Reading a designed interface one variant at a time

The target is a hydrogenase expression/formation protein from the Terrabacteria group, a family associated with the maturation of hydrogenase enzymes. The binder is a small protein of 87 residues. Every structure and every binding outcome described here is a model prediction, and none has been measured in an experiment.

Target sequence: MKKIVLLGIGNLLYSDEGLGVQVVQALQREYFFPDNVEVVDGGTQGLLLLEYLEEADYFLCVDAVNGGEEPGTLIRMEREELPHYVGIKMSQHQLGFQEVLALARLRGTLPEKIVLLGLQPASFDFGMELSAPIYQALPTLKEALLEQLREWDAMPLKIE

Starting binder sequence: QRFSLLGSEVTIRPGRNEDGRPTRVLRLEIYDLDDDGPRFLREAESTIEADADDYNDAIDDFADEMREALDEAAEELRERRRRRRRR

Backbone model:
């Protein structure tokens, strides 16, 4: 059975920068995950994320993504597309997902499958509230995450 | 009340040293994503020999270089944010 990691990245204190963590936390509250799925609040952990990446067979990351799209646009990137991903960082002093991916590639420890699902952000104001475009797009992002887990034979069971 | 945003891009490219031995060129580019779109701020770059005995040590050194570059960029953008609030 494959080891699957679902990991949210971001800073909850800066509105849309926290969307990855907020979505992962919401899914943890709404679903029971299979035993082979580890759900991680990656926060702003930086280099510590390498541990999670290297232990996974399949890795699903959730983050705010600057894809040059309209705010709230769903963005999906796979292993081959990720070197061209331009990550979003604010007052963070830690390595982000792109940097950690490069380290794992050099070490020869990349997971078999890697998917990034995210939304184009609109706001990075101080505060924990998501912008309206992001809030409105959350159901679409959640559905995409669940579908990815289903494709990996790891569909969670909704909590009543 | 607006923040300056950092973006980054990491690339790994093949290369060769002066002796013709294979290398990997590791490059981090850091961008200011403020209102005018991406503007280059800083880079960190390292070249390591692909068959070096100390390959993993060189990777760890580059991880430190990346962290330092990101710290400096973040500090610079935090200063810009603070000054814009005072205007």
């Amino acid at each position: 059975m494959k080891k699957i990691v679902l990991l949210g990245i971001g800073n909850l204190l800066y509105s849309d920068e926290g969307l990855g963590v907020q979505v992962v936390q919401a899914l943890q509250r709404e679903y029971f995950f299979p035993d082979n799925v580890e759900v991680v609040d990656g926060g702003t952990q930086g280099l510590l994320l390498l541990e999670y990446l290297e232990e996974a067979d399949y890795f699903l990351c959730v983050d705010a993504v600057n894809g040059g799209e309209e705010p709230g646009t769903l963005i999906r990137m796979e292993r081959e597309e990720l070197p061209h991903y331009v990550g979003i960082k604010m007052s963070q002093h830690q390595l982000g997902f792109q940097e950690v991916l490069a380290l794992a590639r050099l070490r020869g420890t990349l997971p078999e499958k890697i998917v990034l699902l995210g939304l184009q952000p609109a706001s990075f104001d101080f505060g924990m509230e998501l912008s309206a475009p992001i809030y409105q797009a959350l159901p679409t992002l959640k559905e995409a995450l669940l579908e990815q887990l289903r494709e990996w034979d790891a569909m969670p069971l909704k909590i009543e | 009340q607006r923040f300056s945003l950092l973006g980054s891009e990491v690339t790994i490219r093949p290369g060769r040293n002066e002796d013709g031995r294979p290398t990997r060129v590791l490059r981090l580019e850091i961008y200011d994503l403020d209102d005018d779109g991406p503007r280059f701020l800083r880079e960190a770059e390292s070249t390591i020999e692909a068959d070096a005995d100390d390959y993993n040590d060189a990777i760890d050194d580059f991880a430190d270089e990346m962290r330092e570059a990101l710290d400096e960029a973040a500090e610079e953008l935090r200063e810009r944010r603070r000054r814009r609030r005072r205007r």

The site on the target combines a helix, running from Gln98 to Arg107, with nearby loops that include Lys89, Gln92, His93, Leu95 and Phe124. It offers greasy patches at Leu95, Leu103 and Leu106, alongside charged or polar groups at Lys89, His93, Glu99 and Arg107. The binder meets it with an N-terminal loop, two strands and a long helix. Each variant is compared with the parent, meaning the best design so far.

The first variant combines three mutations: Phe3 to Gly, Leu6 to Ser and Arg24 to Glu. In the parent, Phe3 packs against the target's Tyr14 and Met90. Leu6, on the first strand, packs on Lys89 and pairs with it through a backbone hydrogen bond, while Arg24, on the second strand, just grazes Leu106. In our computational screen, this combination is predicted to weaken binding, so the parent stays. The model finds no reliable placement for the new residues. A likely factor is the loss of two greasy side chains from the contact surface.

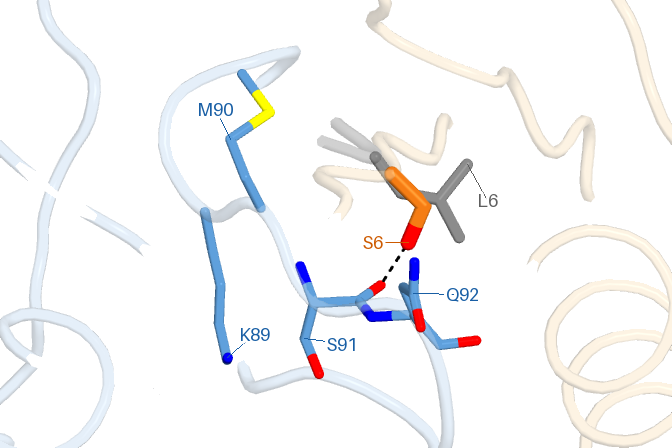
Leu6 to Ser, with the old side chain in gray, the new one in orange and the target's Lys89, Met90, Ser91 and Gln92 in blue. Here and below, any dashes link polar atoms that lie close in one sampled model; a bond that most other predictions lack is treated as absent in the text.

Next come Leu5 to Glu, Ala63 to Val and Leu70 to Arg. Leu5 packs on the target's Phe124, and from the binder's helix Ala63 packs on Leu103 and Leu70 on Lys89. Applied to this binder, the trio yields a looser predicted binder of the target, and the parent is kept. The new contacts are not resolved with confidence. One plausible problem is that Arg70 brings a positive charge towards the target's Lys89, which is also positive.

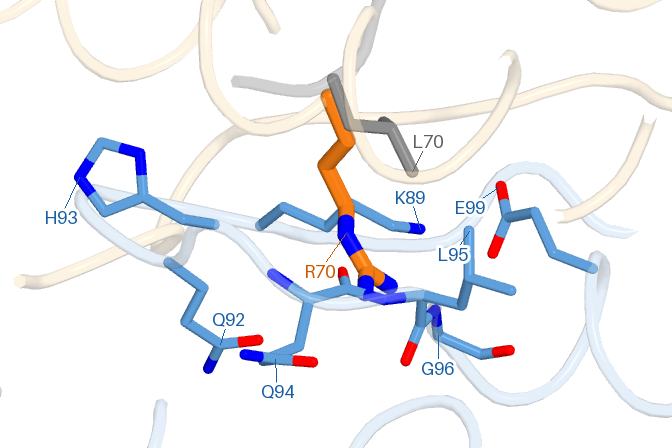
Leu70 to Arg, laid onto the earlier pose, near the target's Lys89, Gln92, His93, Gln94, Leu95, Gly96 and Glu99.

The next variant carries Phe3 to Tyr, Val10 to Met and Leu28 to His. Phe3 still packs on the target's Tyr14 and Met90. Val10, on the first strand, lies against Gln98, Glu99 and Ala102, and Leu28, on the second, against Glu99. The variant is predicted to bind less strongly than the parent, which remains in place. Its interface cannot be placed dependably, so the contacts do not show which mutation matters. Methionine is longer than valine and may simply fit less well at position 10.

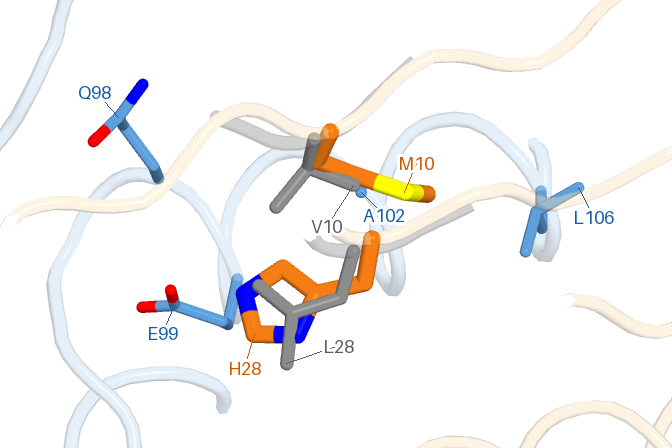
Val10 to Met and Leu28 to His, laid onto the earlier pose, near the target's Gln98, Glu99, Ala102 and Leu106.

Arg24 to Tyr and Ile59 to Val are tried together. Arg24 only grazes the target's Leu106, whereas Ile59, on the helix, packs on Leu106 and Arg107. In this variant, recognition of the target is predicted to be better, and both mutations are carried forward. Tyr24 now packs on Leu106, and Val59 keeps its contact there but loses the one with Arg107. Phe3 also gives up Met90. The likely gain is an aromatic ring resting on a greasy leucine where a charged side chain had been.

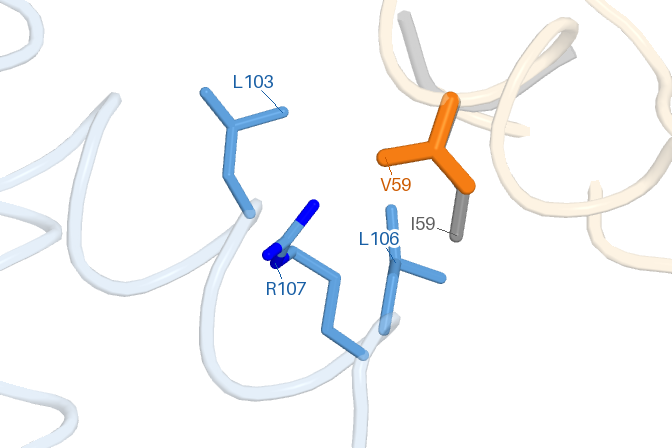
Ile59 to Val, near the target's Leu103, Leu106 and Arg107.

On this new parent, the mutations are Leu6 to Lys, Leu28 to Tyr and Ala63 to Met. Leu6 holds its backbone hydrogen bond with the target's Lys89, Leu28 packs on Glu99, and Ala63 packs on Leu103. For this combination, binding to the target is predicted to be far lower, and the parent is retained. No trustworthy set of new contacts emerges. Placing Lys6 near the target's Lys89 sets two positive charges close together, which may contribute, though the three effects cannot be separated.

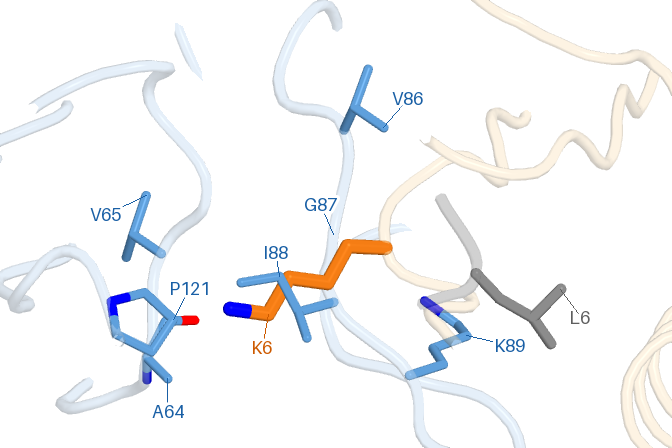
Leu6 to Lys, laid onto the earlier pose, near the target's Ala64, Val65, Val86, Gly87, Ile88, Lys89 and Pro121.

Gly7 to Arg and Glu65 to Arg follow. Gly7, on the first strand, lightly touches the target's Val86 and Gly87, and Glu65, on the helix, has no steady contact. This pair is predicted to strengthen binding, and it becomes part of the parent. Arg7 now packs on Val86, while Arg65 still has no lasting contact and Leu6 loses its backbone hydrogen bond with Lys89. The longer side chain at position 7 probably helps by covering more of the target, but the contacts do not explain what Arg65 adds.

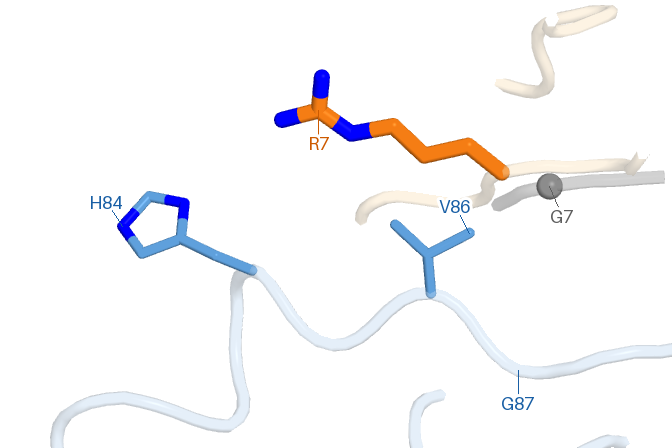
Gly7 to Arg, near the target's His84, Val86 and Gly87.

Further along the helix, Arg67 to Phe is paired with Arg81 to Ile. Arg67 packs on the target's His93, and Arg81 makes no steady contact. Applied to this binder, the two mutations yield a much looser predicted binder, so the parent carries on unchanged. Neither new residue can be placed confidently. Phenylalanine gives up arginine's charge and polarity beside a polar histidine, which may be part of the reason.

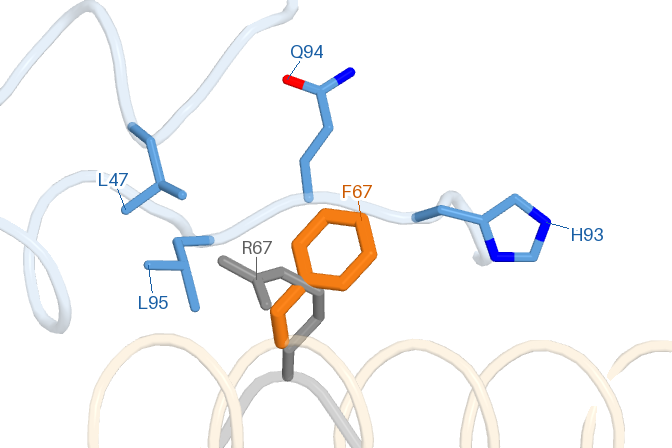
Arg67 to Phe, near the target's Leu47, His93, Gln94 and Leu95.

Glu9 to Asp and Ala74 to Glu are both modest in contact terms: Glu9 skims the target's Gln98, and Ala74 skims Ser91. The variant is nonetheless predicted to bind less strongly than the parent, which is kept. Asp9 lightly meets Pro83, His84 and Gln98, and Glu74 lightly meets Ser91 and Gln92. Leu5 loses its packing on Phe124. These small shifts do not clearly account for the result.

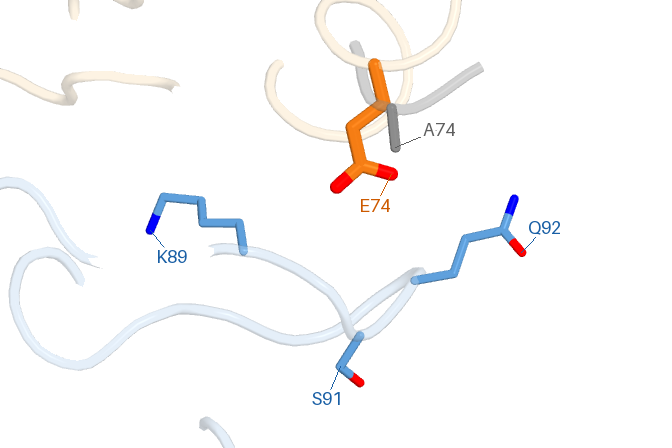
Ala74 to Glu, near the target's Lys89, Ser91 and Gln92.

Now Arg2 to Met, Arg67 to Gln and Glu75 to Asp are introduced together. Arg2 and Glu75 have no steady contact, while Arg67 packs on the target's His93. Recognition of the target is predicted to be better, and all three mutations enter the parent. Gln67 hydrogen-bonds to the backbone of His93, Met2 brushes Ser91, and Asp75 remains without a lasting contact. Elsewhere, Val59 regains Arg107 and Ala74 packs on His93, but Leu5 loses Phe124 and Asp71 loses a hydrogen bond to the backbone of His93. The new bond from Gln67 is a reasonable, unproven source of the gain.

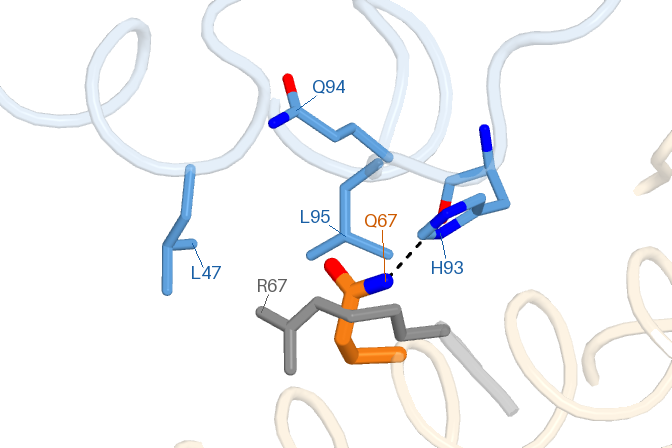
Arg67 to Gln, near the target's Leu47, His93, Gln94 and Leu95.

Phe3 to Ser, Ser8 to Thr and Tyr55 to Ile are next. Phe3 packs on the target's Tyr14, and Ser8 hydrogen-bonds to Glu99. Tyr55, on the helix, packs on Leu106 and hydrogen-bonds to its backbone. With these mutations, binding is predicted to be far lower, and the parent is retained. The replacements have no dependable placement. Isoleucine can be greasy against Leu106 but its side chain cannot form tyrosine's hydrogen bond, a probable part of the loss.

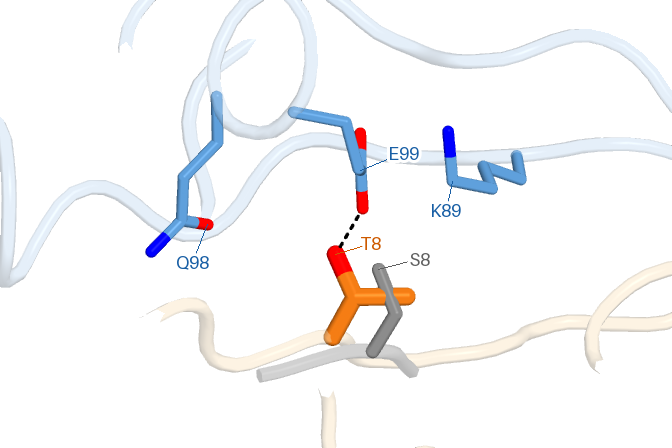
Ser8 to Thr, near the target's Lys89, Gln98 and Glu99.

The edge of the interface is altered by Phe3 to Gln, Leu5 to Tyr and Leu6 to Ile. Phe3 packs on the target's Tyr14, Leu5 on Met90, and Leu6 makes slight contact with Lys89 and Gln92. The trio is predicted to leave binding about unchanged, and it is not carried forward. Gln3 makes only a passing contact with Met90, Tyr5 still packs on Met90, and Ile6 packs on Lys89. Keeping greasy or aromatic character at positions 5 and 6 may offset the weaker contact at position 3.

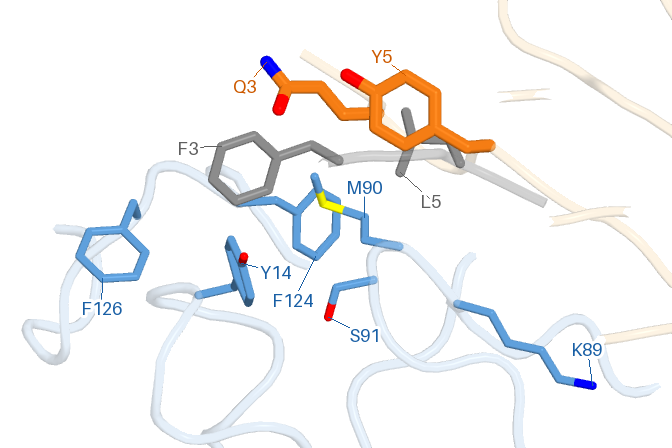
Leu5 to Tyr and Phe3 to Gln, near the target's Tyr14, Lys89, Met90, Ser91, Phe124 and Phe126.

Phe3 to Val, Val10 to Ala and Asp71 to Ser are then combined. Phe3 packs on the target's Tyr14, Val10 on Glu99 and Ala102, and Asp71, on the helix, hydrogen-bonds to His93. Together they yield a far looser predicted binder, and the parent stands. The altered contacts cannot be assigned with confidence. Two of the changes shrink greasy side chains, so lost contact area is a fair inference, though the share of each mutation is unknown.

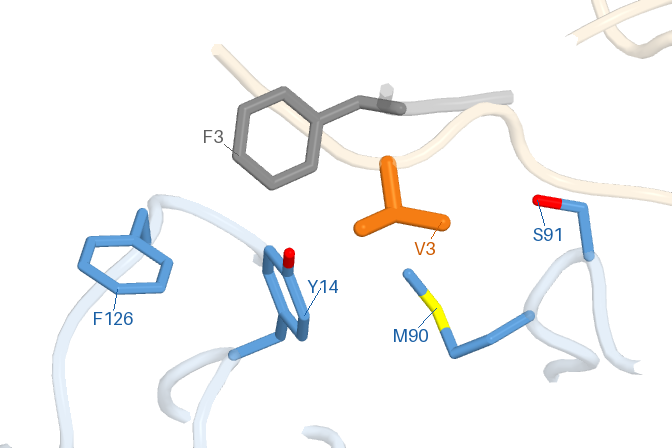
Phe3 to Val, near the target's Tyr14, Met90, Ser91 and Phe126.

Met2 to Ser, Ala63 to Met and Leu70 to Glu make up the next variant. Met2 brushes the target's Ser91, Ala63 packs on Leu103, and Leu70 packs on Leu95. The variant is predicted to bind far less strongly than the parent, which is kept. Again, the model offers no firm new contacts. Glu70 would put a negative charge where a greasy side chain meets Leu95, a likely penalty.

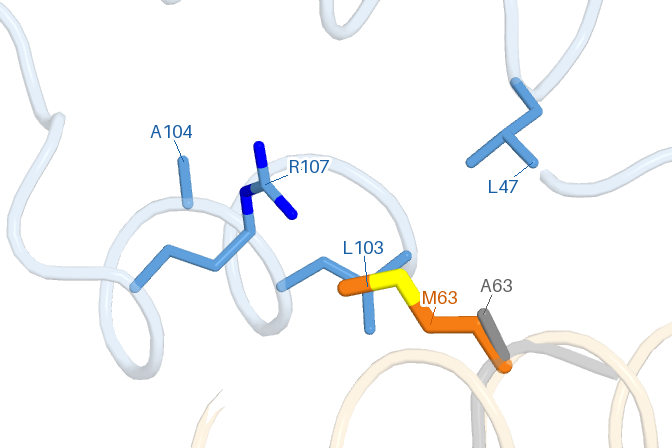
Ala63 to Met, laid onto the earlier pose, near the target's Leu47, Leu103, Ala104 and Arg107.

Leu28 to Tyr appears again, this time with Leu77 to Tyr and Arg78 to Glu. Leu28 packs on the target's Glu99, Leu77 has no steady contact, and Arg78 just reaches His93. Recognition of the target is predicted to be better, and the three mutations join the parent. Tyr28 still packs on Glu99 and adds a hydrogen bond to it. Tyr77 packs on Gln92, and Glu78 lightly touches Gln92 and His93. Gln67, Leu70 and Ala74 gain packing on Leu95, Gln94 and Gln92 respectively. Tyrosine's mix of aromatic surface and a polar group plausibly suits this site.

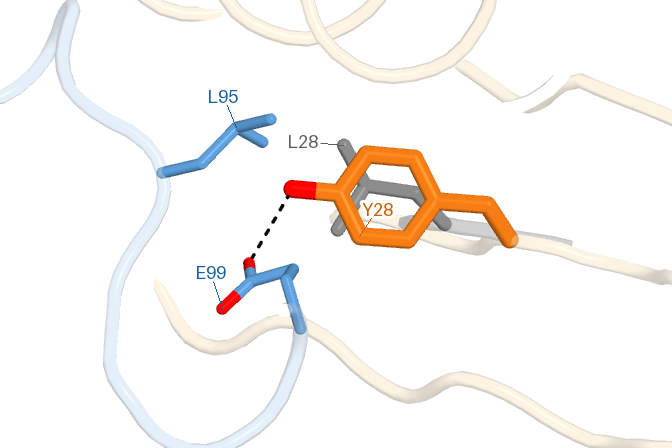
Leu28 to Tyr, near the target's Leu95 and Glu99.

Ser8 to Thr returns, now beside Asp71 to Asn. Ser8 hydrogen-bonds to the target's Glu99, and Asp71 to His93. For this pair, binding is predicted to be far lower, and the parent remains. Thr8 and Asn71 still pack on Glu99 and His93, but both hydrogen bonds are gone, and Ile12 loses Arg105. Losing those two polar links is the simplest explanation, without showing which matters more.

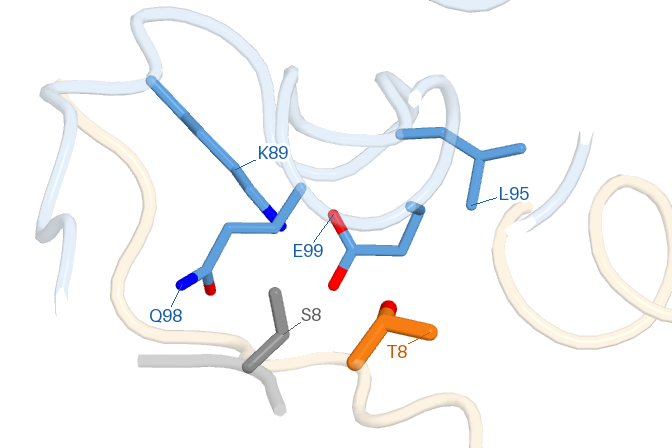
Ser8 to Thr, near the target's Lys89, Leu95, Gln98 and Glu99.

Gly15 to Ala, on the first strand, and Ala73 to Gly, on the helix, involve residues with no steady contact with the target. The pair is predicted to leave binding about the same, and the parent is not replaced. Neither new residue gains a contact, which fits the small effect.

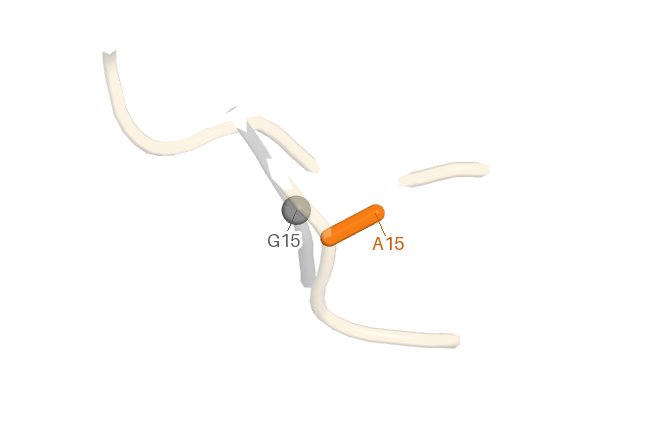
Gly15 to Ala, with no target residue close enough to be drawn.

Val10 to Tyr is paired with Leu70 to His. Val10 packs on the target's Glu99 and Ala102, and Leu70 on Gln92, His93, Gln94 and Leu95. The pair yields a far looser predicted binder, so the parent is kept. Tyr10 packs on Gln98 and Ala102 but leaves Glu99. His70 hydrogen-bonds to the backbone of Gln92 and packs on His93 and Leu95, but leaves Gln94. Ile12 loses Arg105, Tyr24 loses Leu106, and Asp71 loses its bond to His93. The larger Tyr10 may disturb its neighbors.

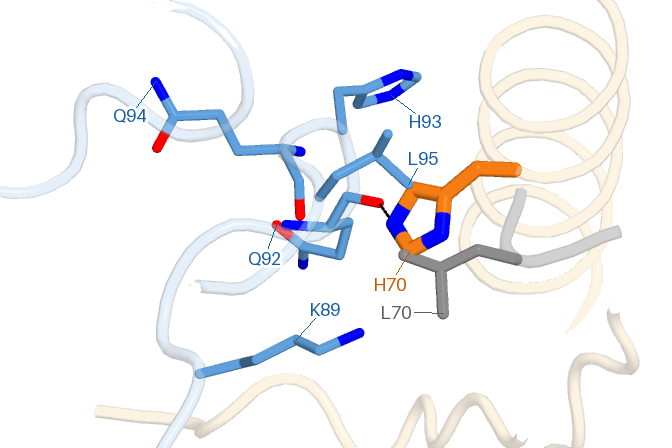
Leu70 to His, near the target's Lys89, Gln92, His93, Gln94 and Leu95.

The overall best is therefore the parent that gained Tyr28, Tyr77 and Glu78. It also carries Met2, Arg7, Tyr24, Val59, Arg65, Gln67 and Asp75, and is predicted to bind far more strongly than the starting design.

Final binder sequence: QMFSLLRSEVTIRPGRNEDGRPTYVLRYEIYDLDDDGPRFLREAESTIEADADDYNDAVDDFADRMQEALDEAADEYEERRRRRRRR

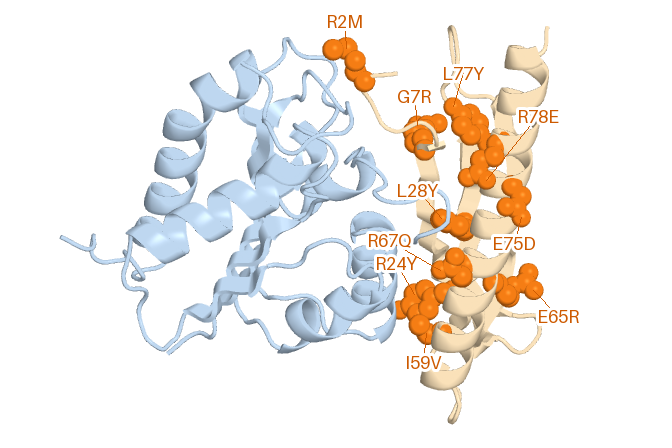
The whole final complex, with the target in pale blue, the binder in pale orange and the side chains that differ from the start as orange spheres.

What does this target want from a binder? The predictions favor a greasy and aromatic group around the target's Leu106, supplied by Ile12, Tyr24, Leu26, Tyr55 and Val59. They favor valine at position 10, since methionine, alanine and tyrosine there all belong to weaker combinations. Alanine at 63 and leucine at 70 are likewise favored over every replacement tried, though always alongside other mutations. Near Glu99, Ser8 and Tyr28 provide hydrogen bonds. Near His93, polar Gln67, Asp71 and Asp75 are favored, while Tyr77 covers Gln92. Arg7 appears useful against Val86. The edge at positions 3, 5 and 6 seems more tolerant, at least of Gln, Tyr and Ile together. The predictions advise against placing lysine at 6 or arginine at 70, near Lys89, against threonine at 8, and against removing the acid at 71. Because most mutations were tested in groups, these are preferences to test, not settled rules.